# Designing a minibinder against a Prevotellaceae N-acetyltransferase domain-containing protein

The target is an N-acetyltransferase domain-containing protein from Prevotellaceae.

Target sequence: MNDAILLRAIEPEDLGFLYEIENDPSIWSVGTPTAPYSHYALKQYLENQPQDLFQTKQLRMIIEQNGKSVGILDLFNYNANDGRAEVGISILKSERGKGIATQALKKLEQHARRLLNLHQLYALVSTSANPGSSRVFEKSGYKNIATLPQWHFTYGTFEDISVFQLFLD

Starting minibinder: MNEREYSRALNDFIIAVFNADDPEQAREAYDLMRERLGALVDDEEAREELLRRFREFIEEYEESLAAE

Predicted complex (target, then binder):
């Protein structure tokens, strides 16, 4: 009954979940983490991955609902001087339409200004590949402020990217 | 001080605050992290430095809430 989500740090045991998310062609974030080829190599990668947002400029979080991993919420390109960070969010296809992404973005918005000294959050979204992602950011108060023509190359096609921005008060 | 242990503890604290619905829950996250750090770091000087950093971090957060 409880639809509330919980965020947690990524762990080596999340390897299978990471492969499931990365094999989903409708991934909202266009980031480029390439999974290592072997189970052992990927486990070593996860065990050695820096987790300090301030040193690596990134933080990957697992979104859980009812004890099940249902998505990933990322902060990256963290820039303390300019007070901004990029947001990435990916929800398992089978778990979409349940308000999970909206809840995750709200948890981030509630604390980012005070905890992380951020002035704004922004996101880069493929407009043709994932219209659902655009709607999630719009419903969360982000404003579509720009389109970057042919910014992302995938499967032999250059795609436009929309820039969404949220100022934090 | 073990830099990796500090980085994990700091990230765990940040995530715990993201999960908090109000300032009281954020303070609870700090208390849990303080206890956890005390148990994980054997070197007294390193432990005190880490706890000092976390205390400063949460104090700034609490001050920003009180200014509202």
């Amino acid at each position: 009954m409880n639809d509330a989500i919980l965020l947690r740090a990524i762990e080596p045991e999340d390897l299978g979940f990471l492969y499931e998310i990365e094999n989903d062609p409708s991934i909202w974030s266009v980031g480029t983490p390439t999974a290592p080829y072997s189970h052992y190599a990927l486990k070593q990668y996860l065990e050695n991955q820096p987790q300090d947002l301030f040193q690596t400029k990134q933080l990957r979080m697992i979104i859980e609902q009812n004890g099940k991993s249902v998505g990933i919420l990322d902060l990256f390109n963290y820039n303390a001087n300019d007070g901004r960070a990029e947001v990435g969010i990916s929800i398992l296809k089978s778990e979409r339409g349940k308000g999970i992404a909206t809840q995750a973005l709200k948890k981030l918005e509630q604390h980012a200004r005070r905890l992380l000294n951020l002035h704004q959050l922004y996101a880069l979204v493929s407009t043709s590949a994932n219209p659902g992602s655009s709607r999630v950011f719009e419903k969360s108060g982000y404003k579509n402020i720009a389109t970057l023509p042919q910014w992302h190359f995938t499967y032999g096609t250059f795609e436009d990217i929309s820039v969404f921005q949220l100022f934090l008060d | 001080m073990n830099e990796r242990e500090y980085s994990r503890a700091l990230n765990d604290f940040i995530i715990a605050v993201f999960n908090a619905d109000d300032p009281e829950q954020a303070r609870e996250a700090y208390d849990l992290m303080r206890e956890r750090l005390g148990a994980l770091v054997d070197d007294e000087e390193a432990r005190e430095e880490l706890l000092r950093r976390f205390r400063e971090f949460i104090e700034e957060y609490e001050e920003s809430l009180a200014a509202e």

All structures and binding changes described here are computational predictions, not experimental observations.

## Helix 1, helix 3 and a connecting loop

The first variant is I15W, in binder helix 1, and it probably costs a large amount of affinity. In the starting design, I15 rests against target L7, R8, A9, L59 and M61. With tryptophan there, no reliable bound structure emerges. The likely reason is that this largely nonpolar site has no room for a bulky double ring, so the starting design remains the parent.

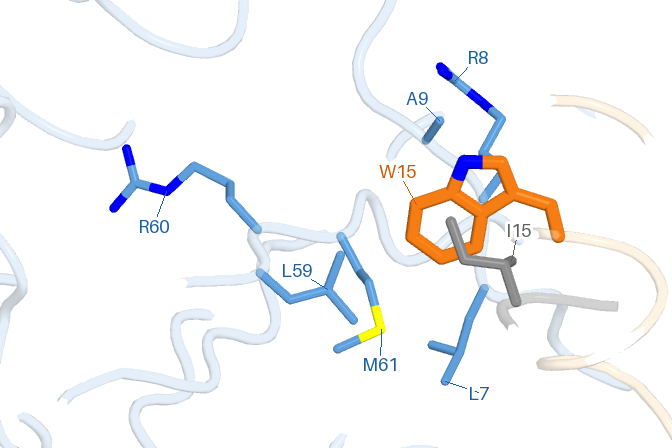
I15W beside target L7, R8, A9, L59, R60 and M61, with the old side chain in gray, the new one in orange and the target's residues in blue. In every panel, a dashed line is a polar contact in that particular model; the text counts only contacts that most of the models share.

S64A, in helix 3, places above the parent in predicted binding. Serine lies against target R114, whereas alanine only grazes it. Elsewhere, binder F13 and F54 gain contact with target L115, while binder E3 and R4 lose hydrogen bonds to target Q55 and the E47 backbone. Alanine favors helices, which may help seat this end of the binder. S64A is carried forward.

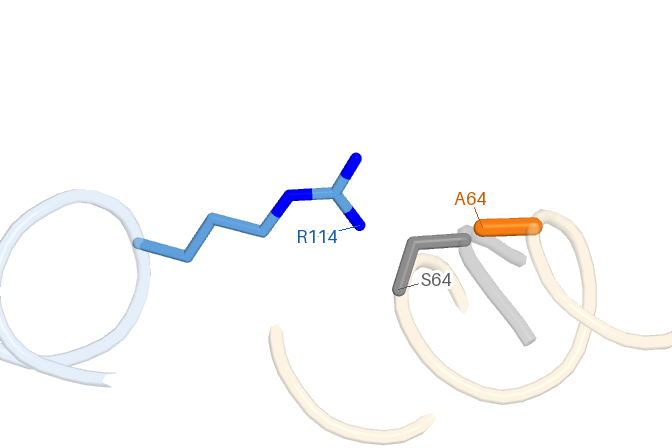
S64A near target R114, with the old binder laid onto the new pose.

V41L, in a binder loop, is flagged for lower predicted affinity. Neither valine nor leucine touches the target consistently. Binder L10 gains contact with target F54, but binder F54 loses target L115. The effect is presumably indirect, perhaps through the packing of the binder's own helices. V41 stays.

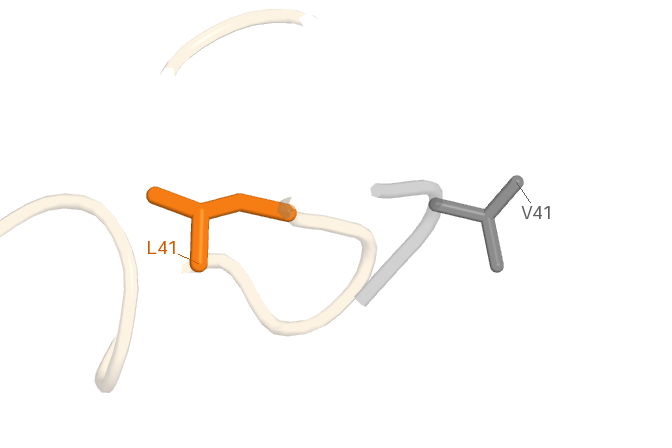
V41L, with the old binder laid onto the new pose and no target residue close enough to draw.

With F54M and F57Y together in helix 3, predicted binding is worse than the parent's. Binder F54 touches target F54 and L115, while methionine keeps no stable contact. Y57 retains the phenylalanine's contacts with target R114 and L115 and adds a hydrogen bond to H111. Binder L10 gains target F54, and binder F13 loses L115. Lost nonpolar packing may outweigh the new bond, but the two mutations cannot be judged separately, and neither is kept.

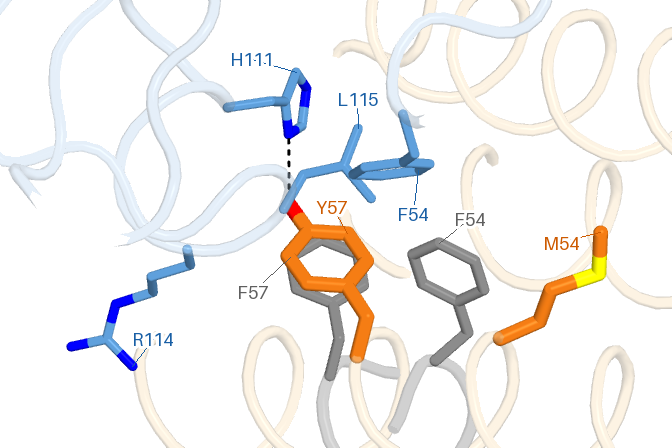
F54M and F57Y with target F54, H111, R114 and L115.

I15T is predicted to weaken binding greatly. Threonine still reaches target L7, R8 and M61, but not A9 or L59. Binder D12 also comes close to target E11, pairing two negative charges, and binder F13 and F54 lose target L115. Since both a larger and a smaller, more polar residue fail here, the site appears to need a nonpolar side chain of about isoleucine's size. I15 is retained.

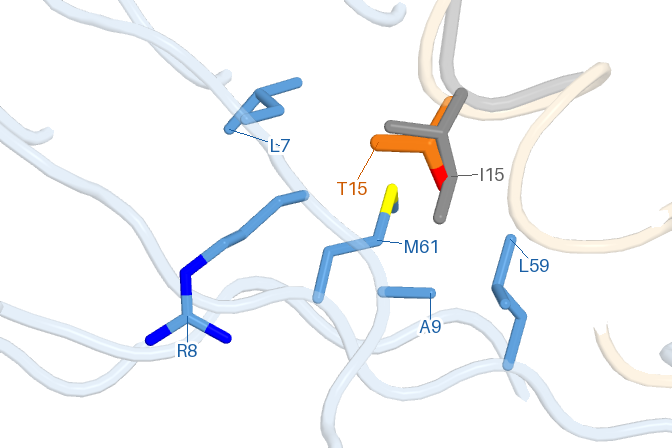
I15T among target L7, R8, A9, L59 and M61.

## The polar edges of the interface

Predictions for A64D suggest poorer binding. Where alanine scarcely reaches target R114, aspartate lies against it and forms a salt bridge. An exposed salt bridge often earns little because water already solvates both charges, and aspartate is a poor helix former. Alanine beats both serine and aspartate here, which suggests that helix stability matters more than contact with R114. A64 stays.

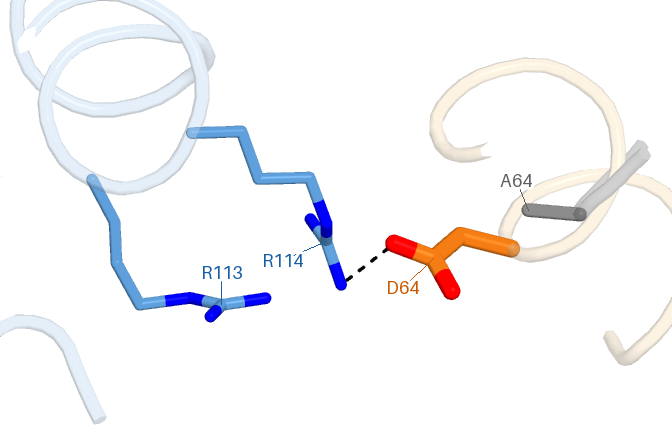
A64D beside target R113 and R114.

S7K, in helix 1, probably means a loss in affinity. Serine touches target Q51 and D52 and hydrogen-bonds to D52; lysine only touches D52, with no salt bridge. Binder N11 loses its contact with D52 and its hydrogen bond to the target L53 backbone, and binder F54 loses target L115. Binder Y61 and A64 do gain contact with R114. The long lysine seems to disturb a close polar fit, so S7 is kept.

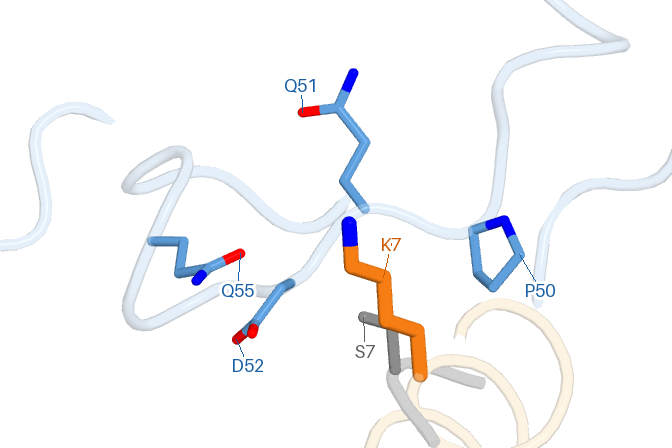
S7K with target P50, Q51, D52 and Q55.

A20R, in the loop after helix 1, falls below the parent in predicted binding. Both residues hydrogen-bond to target H111 through their backbone, so the arginine side chain adds no contact. Binder L10 gains target F54, but binder F13 and F54 lose L115, and binder F57 loses R114. A larger residue may shift how the binder sits. The mutation is dropped.

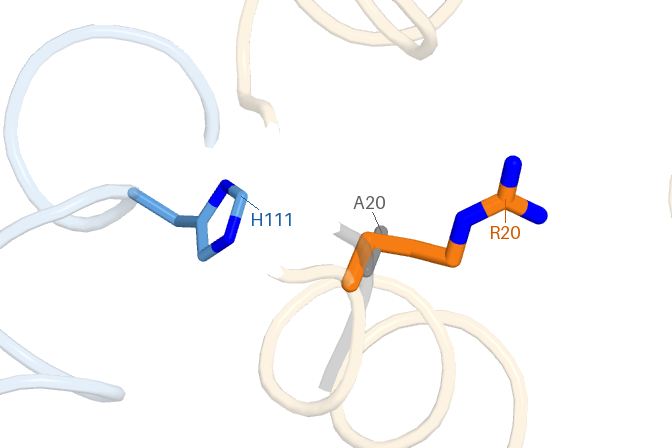
A20R next to target H111.

R53K, in helix 3, is marked down in predicted affinity. The binder's arginine rests on target F54, whereas lysine finds no lasting partner, although binder E3 regains its hydrogen bond to target Q55. Arginine's flat guanidinium group can lie against an aromatic ring, and lysine may be unable to reproduce that fit despite having the same charge. R53 stays.

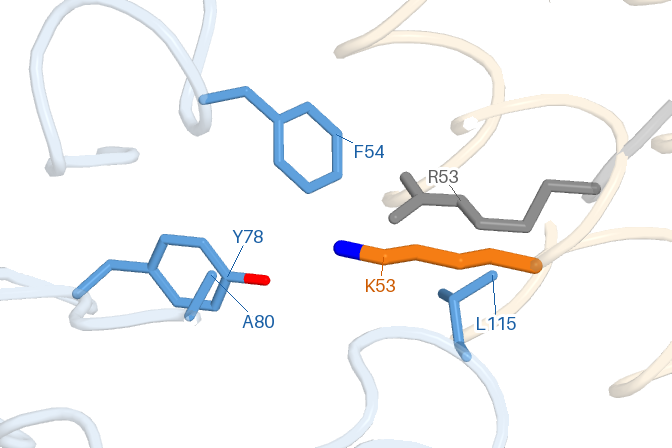
R53K near target F54, Y78, A80 and L115.

## Around the target's L7 strand and H111 helix

After N19I, at the end of binder helix 1, predicted binding is far worse than the parent's. Asparagine touches target L6 and L7 and hydrogen-bonds to the L7 backbone. The isoleucine variant yields no dependable pose. Its side chain cannot form that hydrogen bond, so it probably leaves a backbone group of the target strand without a partner. Nearby leucines do not necessarily call for a hydrophobic residue. N19 is retained.

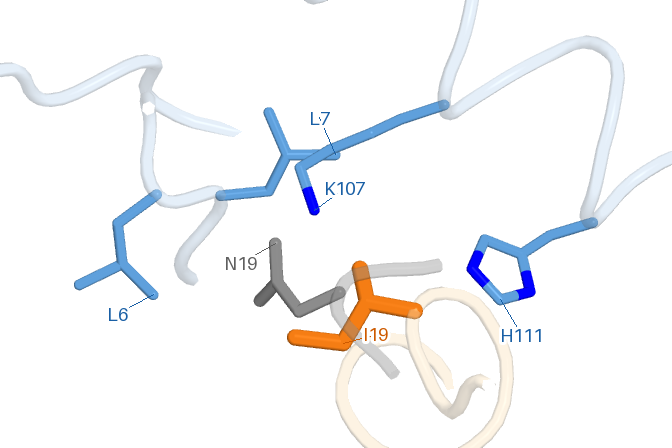
N19I with target L6, L7, K107 and H111.

A20F weakens modelled binding. The backbone hydrogen bond to target H111 survives, and the ring adds no target contact. The changes elsewhere match those of A20R: binder L10 gains target F54, binder F13 and F54 lose L115, and binder F57 loses R114. Two chemically different large residues give the same pattern, which points to size as the problem. A20 stays.

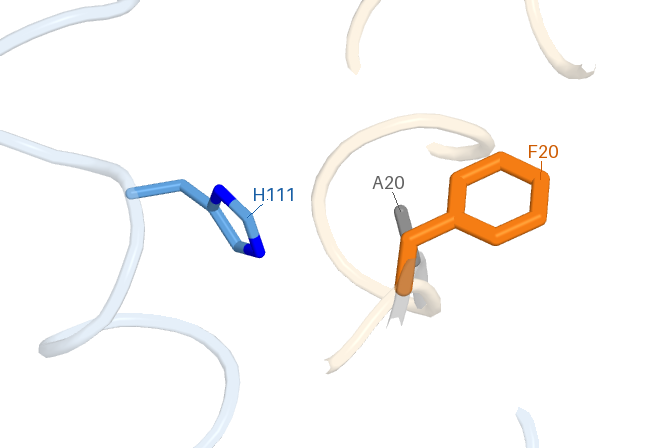
A20F next to target H111.

Predictions for M1P and E60Q together suggest better binding. Neither methionine nor proline at the binder's N-terminus holds a target contact, and both glutamate and glutamine at position 60, in helix 3, only brush target R114. The contacts do not explain the gain, and neither mutation can be credited alone. Both enter the parent.

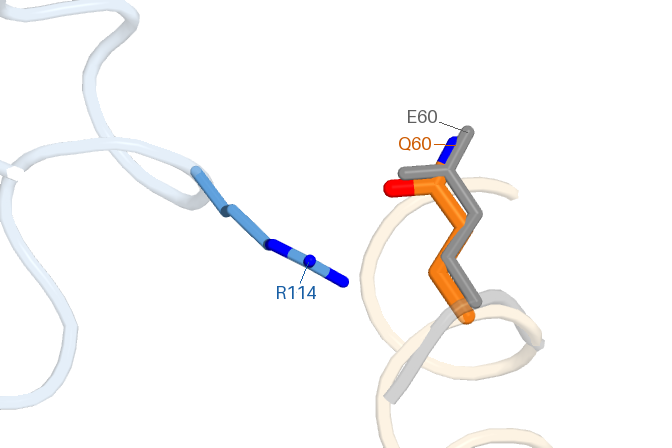
E60Q beside target R114.

F18Y, in helix 1, probably brings a large loss in affinity. Phenylalanine sits among target M61, L108, H111 and L115. Tyrosine loses M61, picks up K107 and L116, and forms hydrogen bonds with K107 and the L108 backbone. Meanwhile binder I14 loses target L115, and binder I15 loses L59. The hydroxyl apparently makes the ring settle differently in a mostly nonpolar pocket, loosening its neighbors. F18 is kept.

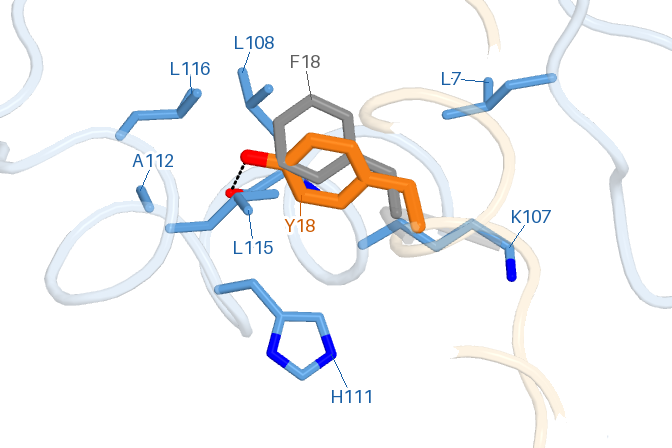
F18Y among target L7, K107, L108, H111, A112, L115 and L116.

## The periphery and the face of helix 3

E3D, near the start of helix 1, comes out about level with the parent in predicted binding. Glutamate hydrogen-bonds to target Q55, while the shorter aspartate makes no regular contact, and binder F57 loses touch with target H111. The Q55 bond comes and goes between variants and appears to be worth little. The parent keeps E3.

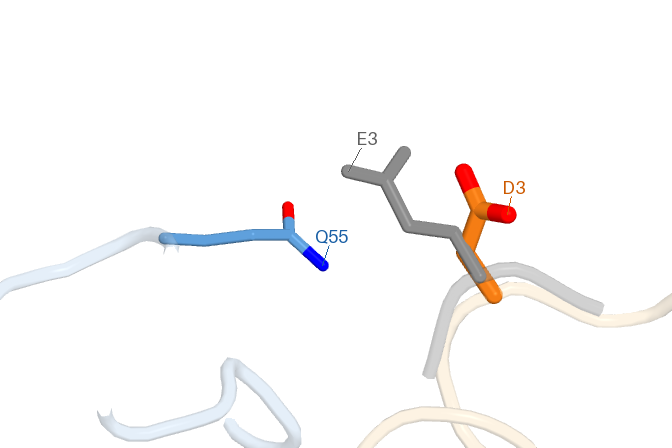
E3D near target Q55.

L40Q, in helix 2, is flagged for higher predicted affinity. Neither side chain has a consistent target contact, so the interface offers no explanation. A polar residue may simply suit this position in the binder's fold better. L40Q is carried forward.

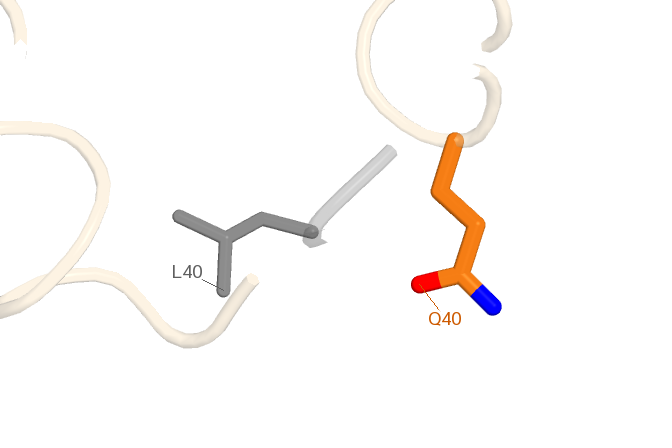
L40Q, with the old binder laid onto the new pose and no target residue close enough to draw.

With P23L, also in helix 2, predicted binding is far worse than the parent's. Again, neither residue holds a contact with the target. Proline often suits the first turn of a helix, and here it may fix the shape of the preceding loop, which carries A20 and adjoins F18 and N19. That is an inference the contacts cannot confirm. P23 stays.

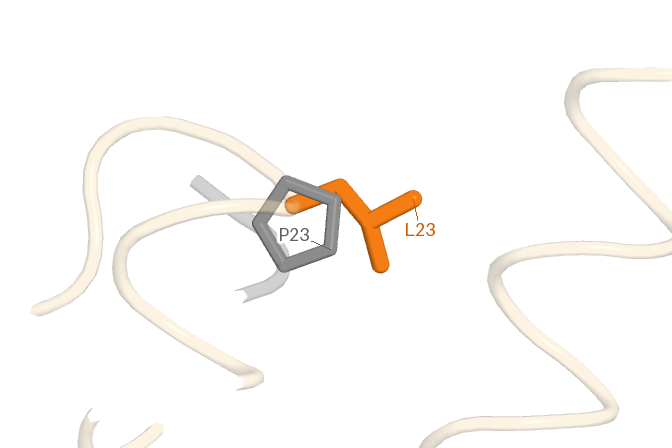
P23L, with no target residue close enough to draw.

F57L, in helix 3, strengthens predicted binding. Phenylalanine contacts target H111, R114 and L115, whereas leucine contacts target F54, and binder I14 loses target L116. The smaller nonpolar side chain may let helix 3 settle more comfortably against the target. That reading is compatible with the earlier decline with Y57, although F54M confounds that comparison. F57L is kept.

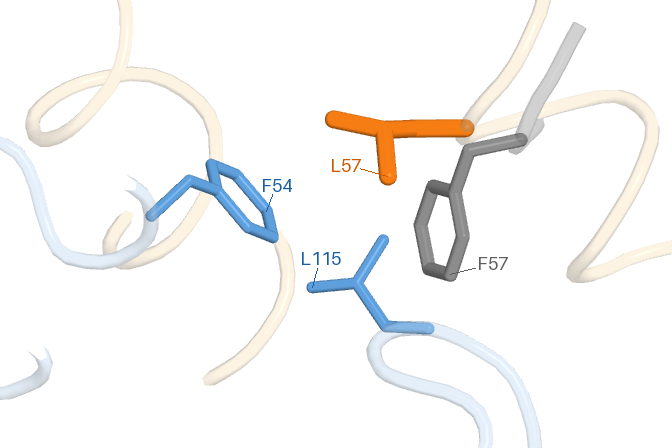
F57L with target F54 and L115, with the old binder laid onto the new pose.

## The whole complex

The best design carries M1P, L40Q, F57L, E60Q and S64A. Its predicted binding is far better than that of the starting design, and its interface is modelled with confidence.

Final sequence: PNEREYSRALNDFIIAVFNADDPEQAREAYDLMRERLGAQVDDEEAREELLRRFRELIEQYEEALAAE

In this model, binder Q60 hydrogen-bonds to the backbone of target R114 and L115, and binder Y61 hydrogen-bonds to H111. Binder E68 forms salt bridges with target R113 and R114.

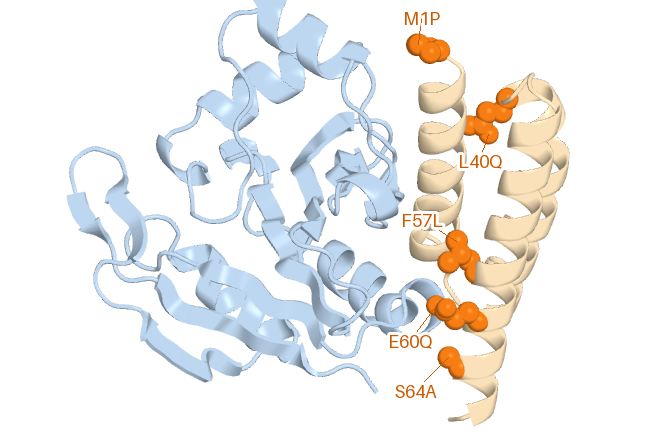
The final complex, with the target in pale blue, the binder in pale orange and the side chains that differ from the start as orange spheres.

## What the target wants

The predictions favor an interface carried by binder helix 1. Position 15 needs a medium-sized nonpolar side chain, isoleucine, against target L7, L59 and M61. Position 18 needs phenylalanine, without a hydroxyl, among target M61, L108 and H111. Position 19 needs a side chain such as asparagine that can hydrogen-bond to the target L7 backbone. Binder L10, I14 and V17 extend the nonpolar contact across target F54 and L115, and binder N11 bonds to the backbone of target Q51 and L53, though none of these four was mutated.

Around that core, the predictions favor modest side chains: serine at binder position 7, alanine at 20 and 64, and leucine at 57 against target F54. They also prefer arginine to lysine at 53 and, away from the target, P23, Q40 and V41.

They argue against added bulk at binder positions 15 and 20, hydroxyl groups at 15 and 18, and removing the polar group at 19. They also argue against adding a charge at 7 or 64 merely because the target has an opposite charge nearby.